# Substitutions in a nanobody designed against toxin RelE4

The target was the bacterial toxin RelE4: MLIGAFMQNRPVRWLALALEDLHEIAAYLAEKDSDAGKQIAQCVWNAGQSLASMPSRGRAGRVAGTRELVLVDFPYFIAYRVVKSEVQILRVLHTARRYPQ

The starting nanobody (VHH), numbered sequentially rather than by an antibody scheme, was: EVQLVESGGGLVQPGGSLRLSCAASGFSLSSALVIHWVRRAPGKGEELVARIIPLIGNTYYADSVKGRFTISADISKNTAYLQMNSLRVEDTAVYYCARSLEGYSSPSYLNYIDHWGQGTLVTVSS

The two are predicted to dock like this:
């Protein structure tokens, strides 16, 4: 069953806006504690990287063709899509924030 | 005028160490970006050696260099580094510093580099 193996590891690409979102989360949280901001940003990055081997982990997204990975320990979700060659991280947003508007 | 200037290359014996520097200008390493070290050995294509997201400290290393090489960034000096220990003949290459504005986890990342340094030659020879 070689077809199942094609889903094992796709590269994860953080598009520029998603990397900017991650930067903003780190900066926002560092207003009182710079180490906490970095730690949370690292956790968010690691969650996104997990989609390389588990691309269906998130739920169907609010935007057609996308998926959303809601982070259990933090009030953020990762908006992403899975294409043939890679997983594309589109945004990292606060769960209380309006999306796509 | 984004620029990346590598230095620190040279001739070293097997088992030796070198530290490469990548001085950035025209942008801050504290920005949302990724710094890469890429090498080209004689007769071979580009190989990602290591990368760092300077703001958050996340790193990646190629299997061929894990445990021997360390990438780091000093935001106050706007400079990234590659510490290369336990050097081997197969580490001989021109080493390039490069920037991307996207994060990427695969060898295809080269399509997303927006600026390259000029390279610095590392020769490992007895």
């Amino acid at each position: 069953m070689l077809i199942g193996a094609f889903m094992q590891n796709r590269p994860v690409r953080w598009l520029a806006l998603a990397l900017e979102d991650l930067h903003e989360i780190a900066a926002y949280l560092a207003e009182k504690d710079s180490d906490a901001g970095k730690q949370i940003a690292q956790c968010v990055w690691n969650a996104g990287q997990s989609l390389a081997s588990m691309p269906s982990r998130g739920r169907a997204g609010r935007v057609a063709g996308t998926r959303e990975l809601v982070l259990v320990d933090f009030p953020y979700f990762i908006a992403y899509r899975v294409v043939k060659s890679e997983v594309q991280i589109l945004r990292v947003l606060h769960t209380a924030r309006r999306y796509p508007q | 005028e984004v620029q990346l200037v590598e230095s620190g290359g040279g001739l070293v014996q097997p088992g030796g160490s070198l530290r490469l520097s990548c001085a950035a200008s025209g942008f801050s390493l504290s920005s949302a970006l990724v710094i890469h070290w890429v090498r080209r050995a004689p007769g071979k294509g580009e190989e990602l050696v290591a990368r760092i997201i300077p703001l958050i400290g996340n790193t990646y290393y190629a299997d061929s260099v894990k445990g021997r090489f360390t990438i780091s960034a000093d935001i106050s000096k706007n400079t990234a580094y590659l510490q290369m220990n336990s050097l081997r003949v197969e580490d001989t290459a021109v080493y390039y510093c490069a920037r991307s504005l996207e994060g990427y986890s695969s060898p295809s990342y080269l399509n997303y580099i927006d600026h390259w340094g000029q390279g610095t030659l590392v020769t490992v020879s007895s």

All structures and binding outcomes described here were predicted by computation, and none was measured in an experiment.

## CDR1 and CDR3 at a target helix and strand

The first variant combined L33->K in CDR1 with G103->L in CDR3 and came out behind the starting design in the prediction. Binder L33 had only grazed target L19, while binder G103 had formed a backbone-to-backbone hydrogen bond with target W14. The variant could not be placed reliably on the target, and the two substitutions could not be judged separately. The starting design remained the current lead.

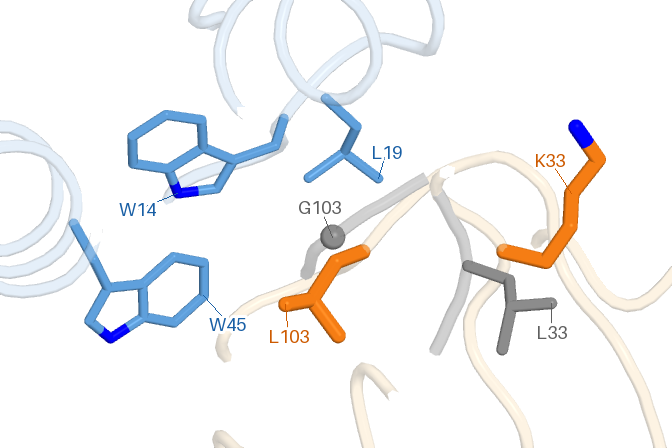
G103->L and L33->K near target W14, L19 and W45, with old side chains in gray, new ones in orange and target residues in blue. Throughout, dashed lines are the polar contacts of just the one model drawn; the discussion ignores those that don't recur across predictions.

The CDR1 substitution A32->R was computed to be unfavorable. Binder A32 had rested against L19, E20 and H23 on a target helix, and no dependable complex was obtained with arginine. Although arginine could in principle pair with target E20, its long side chain probably did not fit a site so close to the helix.

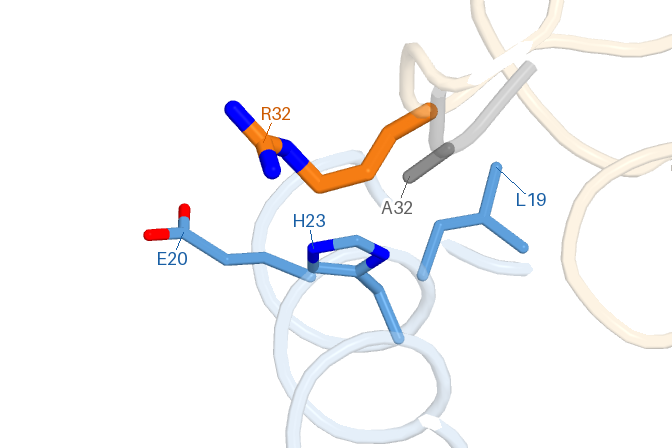
A32->R beside target L19, E20 and H23.

In CDR3, E102->M gave a predicted loss. The binder's glutamate had formed a salt bridge with target R13 and lain against target L15 and A16. The methionine variant had no well-defined binding mode. Methionine can make nonpolar contacts but carries no charge, which suggested that the pairing with R13 mattered.

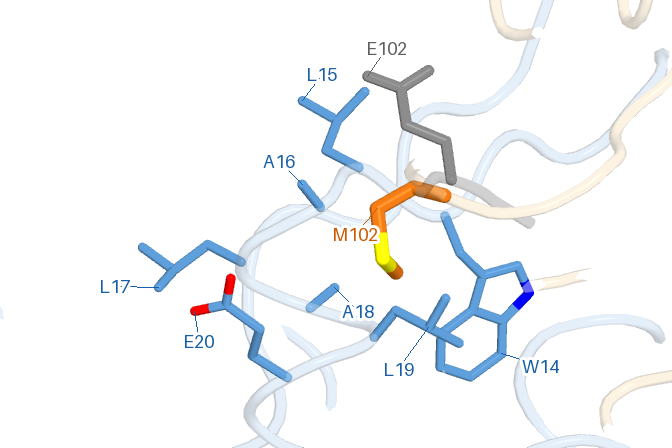
E102->M, with the variant laid onto the earlier design's pose, near target W14, L15, A16 and L19.

## CDR2 near target Q42 and W45

With N58->F in CDR2, the nanobody came out behind in the prediction. Binder N58 had sat against target W45, and the variant's position on the target was uncertain. An aromatic ring can stack well on tryptophan, but this site may have lacked the room for one or may have preferred a polar group.

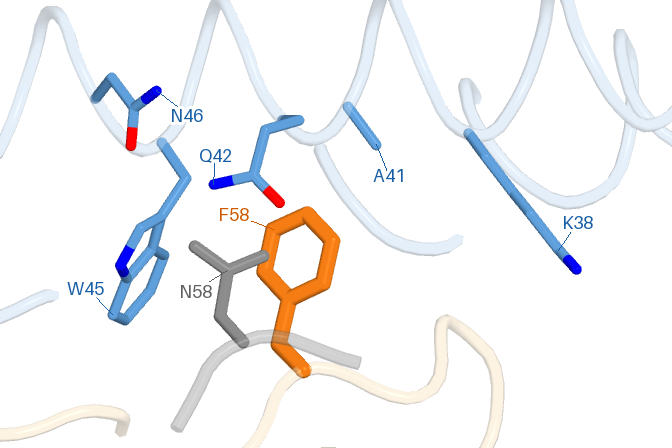
N58->F with target A41, Q42, W45 and N46.

The neighboring substitution G57->Q left the prediction essentially unchanged and was not carried forward. Both glycine and glutamine made only glancing contact with target Q42. The added amide found no evident partner on the target, consistent with a position at the margin of the interface.

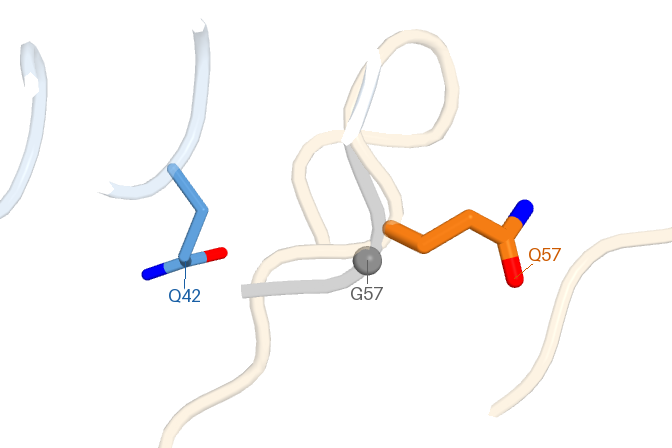
G57->Q next to target Q42.

## The three loops around target W14, L19 and W45

Together, A32->P in CDR1 and G103->Y in CDR3 produced a large predicted gain, and this variant became the current lead. Binder P32 kept the contacts that alanine had made with target L19, E20 and H23. Binder Y103 preserved the backbone hydrogen bond with target W14 and also brought its ring against target W14 and W45, where glycine had offered no side chain. The new aromatic packing was a plausible source of the gain, and proline may have stiffened CDR1, but neither substitution was made alone.

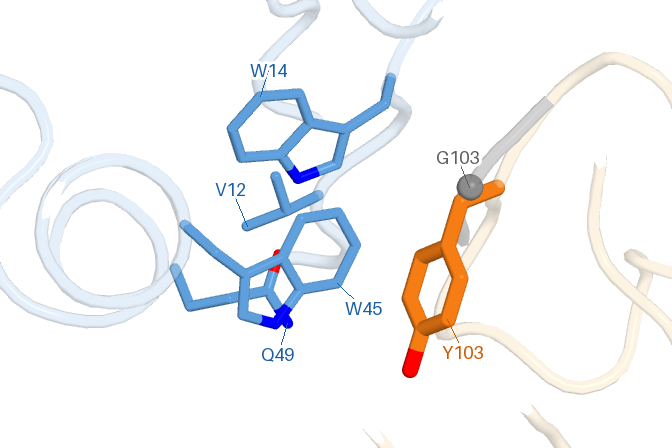
G103->Y among target V12, W14, W45 and Q49.

Pairing I56->L in CDR2 with S105->R in CDR3 produced a large predicted loss. In the current lead, binder I56 touched target A41, and binder S105 was hydrogen-bonded to the backbone of target V12 through both its own backbone and its hydroxyl. No reliable complex emerged for the variant. Arginine would be unlikely to reproduce the short reach of that hydroxyl, although the altered branching at position 56 may also have contributed.

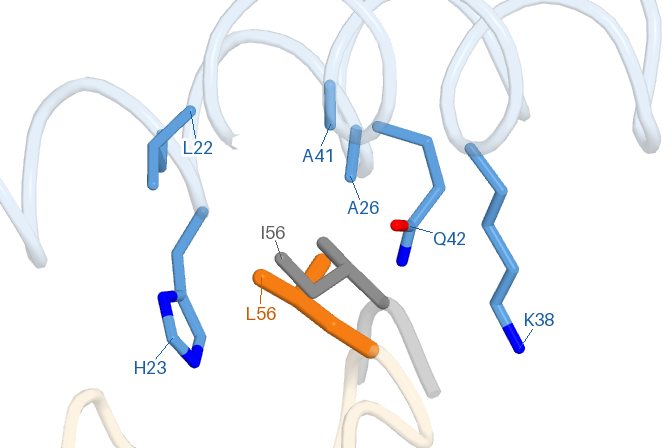
I56->L near target L22, A26, A41 and Q42.

The single substitution Y103->M was computed to be strongly unfavorable. The binder's tyrosine had lain against target W14 and W45, and with methionine the nanobody could not be positioned with confidence. Either residue can make a backbone hydrogen bond, so the result pointed to the side chain. A flat aromatic ring appeared to suit the two tryptophans much better than a flexible nonpolar chain.

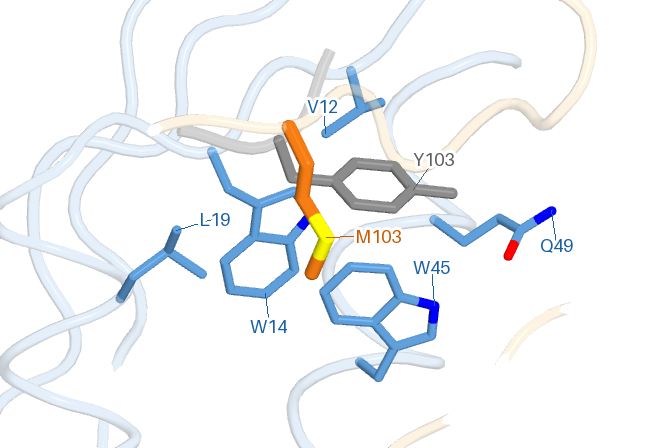
Y103->M with target V12, W14, L19, W45 and Q49.

In CDR1, P32->Y came out far behind the current lead in the prediction. Proline had fitted against target L19, E20 and H23, whereas the tyrosine variant gave no trustworthy arrangement. Taken with the earlier arginine variant, this suggested that binder position 32 had room for compact residues such as alanine and proline but not for large ones.

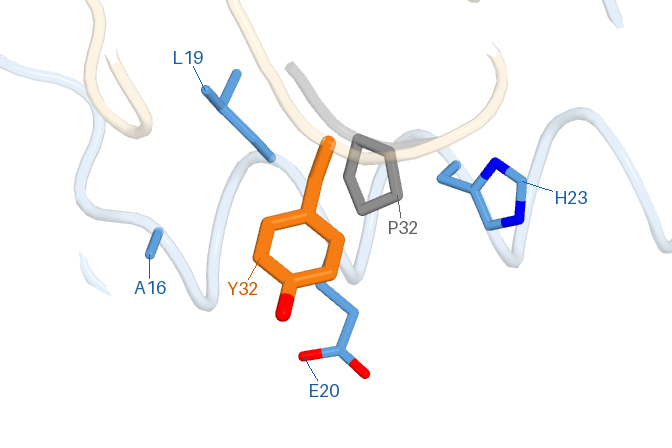
P32->Y beside target A16, L19, E20 and H23.

The CDR3 substitution E102->Y led to a large predicted loss. It removed the carboxylate that had paired with target R13, from a side chain that had also touched target L15 and A16, and it left the binding mode unresolved. A ring can associate with arginine, but here it seemed a poor replacement for the salt bridge.

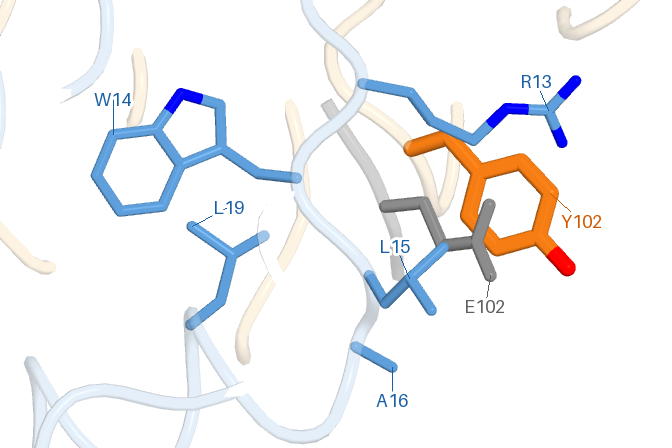
E102->Y near target R13, W14, L15 and A16.

A variant carrying I53->F and I56->Y, both in CDR2, was computed to be unfavorable. Binder F53 retained the isoleucine's contact with target W45 and also reached target L19, while binder Y56 met target A41 as I56 had done. These contacts did not explain the loss, but they showed that touching more of the target did not necessarily improve the prediction.

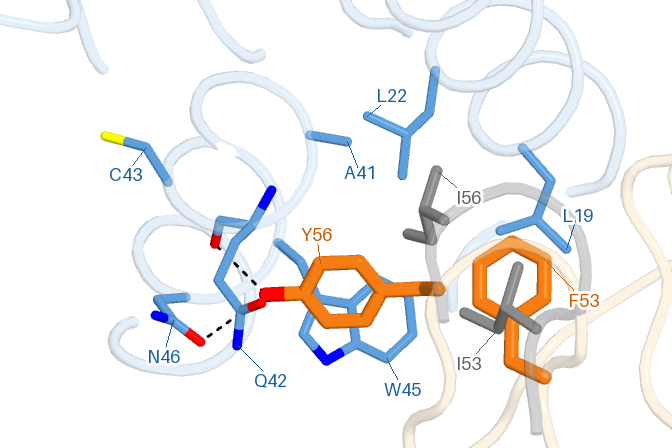
I56->Y and I53->F with target L19, L22, A41, Q42 and W45.

Also in CDR2, L55->I with N58->D came out about level with the current lead in the prediction and was not retained. Binder L55 had contacted target H23 and A26, whereas I55 reached only H23. Binder D58 stayed against target W45 and added hydrogen bonds to target Q42 and W45, and binder I56 gained contact with W45 as well. The new bonds may have offset the reduced packing at position 55, or both substitutions may have been nearly neutral.

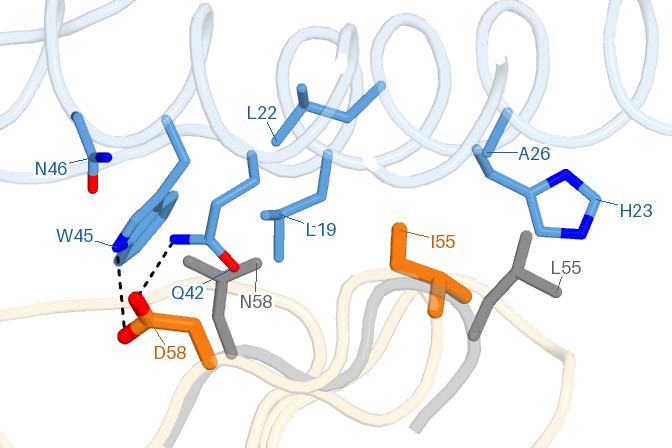
L55->I and N58->D with target H23, A26, Q42 and W45.

Introducing V34->M in CDR1 and L101->M in CDR3 resulted in a predicted loss. Binder V34 had scarcely reached target L19, while M34 settled against both L19 and W45. Binder position 101 only brushed target A16 and L19 with either side chain. Elsewhere, binder N58 gained a hydrogen bond to target W45, and binder Y103 gained contact with target V12 and a hydrogen bond to target Q49. The added contacts left the loss unexplained, and the pair was not kept.

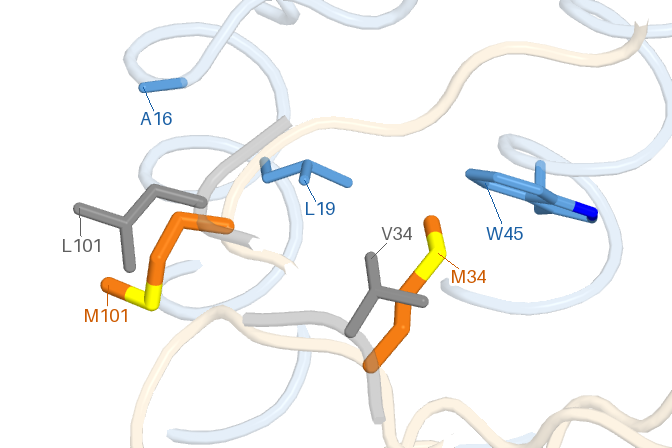
V34->M and L101->M near target A16, L19 and W45.

## CDR3 along target P11 to R13, and CDR2 at target H23

The CDR3 substitution S106->R was computed to be strongly favorable, and it joined P32 and Y103 in the current lead. Arginine lay against target P11, in a loop, just as serine had, while binder Y112 lost its packing against target R13. The contacts did not account for a gain of this size. The longer side chain may have covered the proline more fully, or its charge may have helped at longer range, but no salt bridge was seen for it.

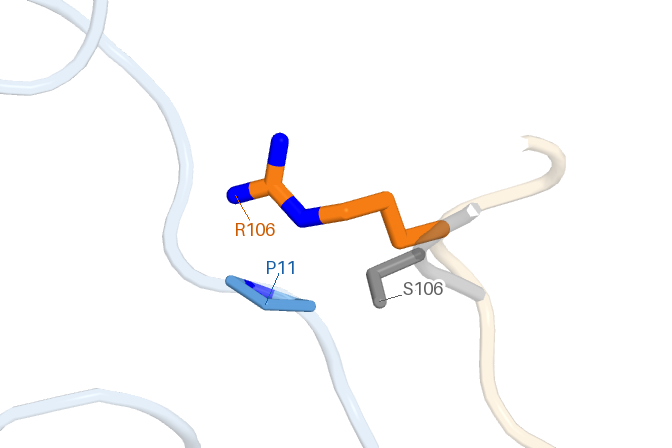
S106->R next to target P11.

On this background, E102->W came out far behind in the prediction. Binder E102 had maintained its salt bridge with target R13 and its contact with target L15, and the tryptophan variant could not be placed reliably. Methionine, tyrosine and tryptophan had now each fared worse than glutamate. All three lack its negative charge, which was the simplest explanation, although their bulk may also have counted.

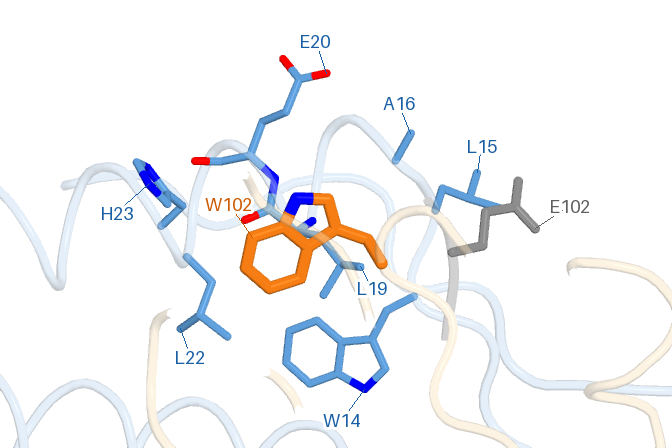
E102->W, with the variant laid onto the earlier design's pose, near target W14, L15, A16 and L19.

Further along CDR3, S105->V brought a large predicted loss. Binder S105 had nestled against target V12 and bonded to its backbone through both main chain and hydroxyl. The valine variant yielded no dependable complex. Valine has no hydroxyl and branches close to the backbone, so it may have both removed a hydrogen bond and crowded the pairing of the two chains. A need for a small polar residue would also fit the earlier variant containing S105->R.

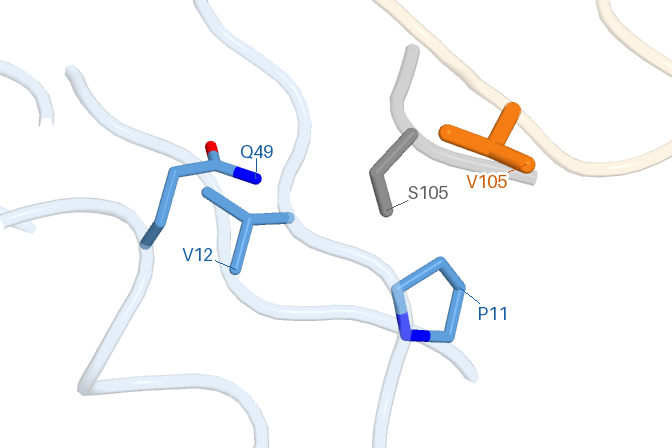
S105->V with target P11, V12 and Q49.

The combination of L55->E in CDR2 and Y104->K in CDR3 was computed to be strongly unfavorable. Binder L55 had leaned on target H23, and binder Y104 had spanned target P11, R13 and E86, with a hydrogen bond to E86. How the variant would sit on the target was unclear. Lysine might have paired with E86, but it would also have replaced a broad ring with a positive charge near R13, while glutamate put a charge in place of a nonpolar contact. Either change could have been responsible.

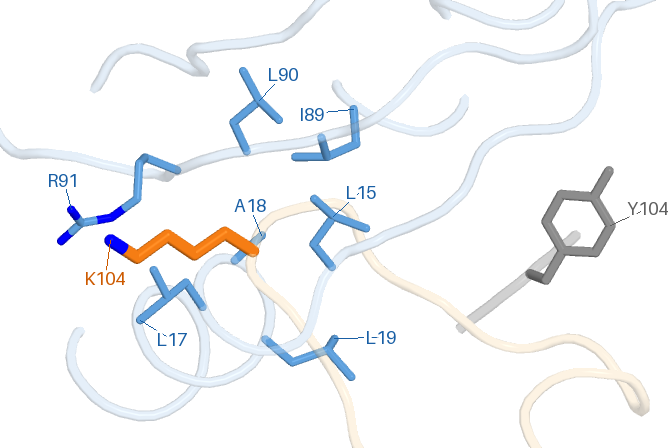
Y104->K, with the variant laid onto the earlier design's pose, near target L15, A18, I89, L90 and R91.

With R106->T in CDR3, the design came out behind in the prediction, so arginine was kept. Threonine still touched target P11, and binder E102 regained contact with target A16. Serine, threonine and arginine had all reached P11, so that contact alone did not distinguish them. The advantage of arginine over both short hydroxyl residues presumably lay in its length or charge.

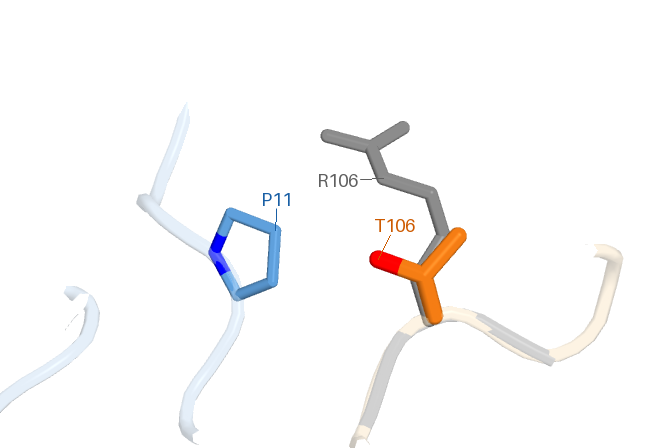
R106->T next to target P11.

In CDR2, L55->F gave a predicted gain and was carried forward. Leucine had contacted target H23, whereas phenylalanine lay against both L22 and H23 on the same helix. Binder E102 also recovered its contact with target A16. The broader ring probably covered this patch of helix more fully, a reading compatible with the lack of benefit from the paired variants that had placed isoleucine or glutamate here.

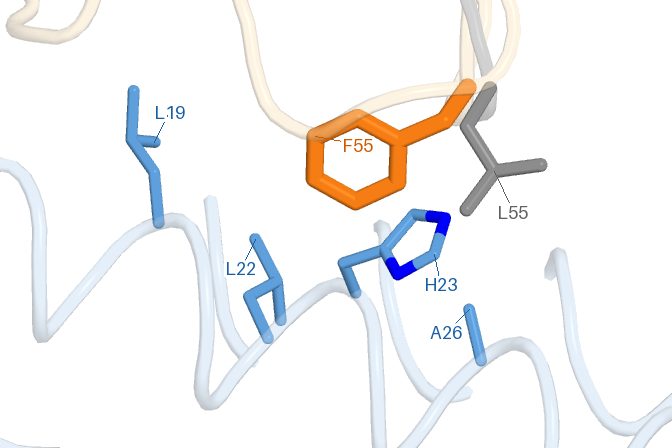
L55->F beside target L19, L22, H23 and A26.

## The complete interface

The best design overall carried A32->P, L55->F, G103->Y and S106->R. It came out far ahead of the starting nanobody in the prediction, and its interface was modelled with confidence.

Its sequence was: EVQLVESGGGLVQPGGSLRLSCAASGFSLSSPLVIHWVRRAPGKGEELVARIIPFIGNTYYADSVKGRFTISADISKNTAYLQMNSLRVEDTAVYYCARSLEYYSRPSYLNYIDHWGQGTLVTVSS

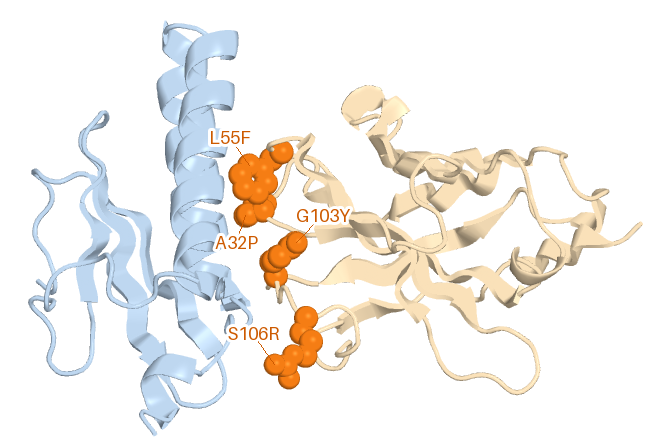
The whole final complex, with the target in pale blue, the binder in pale orange and the side chains that differ from the start as orange spheres.

The predictions favored a binder whose CDR3 ran along the target's V12 to W14 strand, held by backbone hydrogen bonds from binder positions 103 and 105. Within that loop they favored glutamate at 102 to pair with target R13, tyrosine at 103 against target W14 and W45, and serine at 105 to bond with the backbone of target V12. Arginine was preferred at 106 beside target P11, for reasons the contacts left open. Tyrosine at 104 linked target P11, R13 and E86, although it was never varied alone.

On the target's helices, the predictions favored a compact residue at binder position 32 against L19, E20 and H23, and an aromatic ring at 55 against L22 and H23. Binder I53, I56 and the small polar N58 completed the packing around target W45.

The predictions disfavored large side chains at binder position 32, phenylalanine at 58, bulky uncharged residues at 102, methionine at 103 and loss of the hydroxyl at 105. Paired aromatics at 53 and 56 and paired methionines at 34 and 101 were also disfavored, even though both pairs added contacts with the target.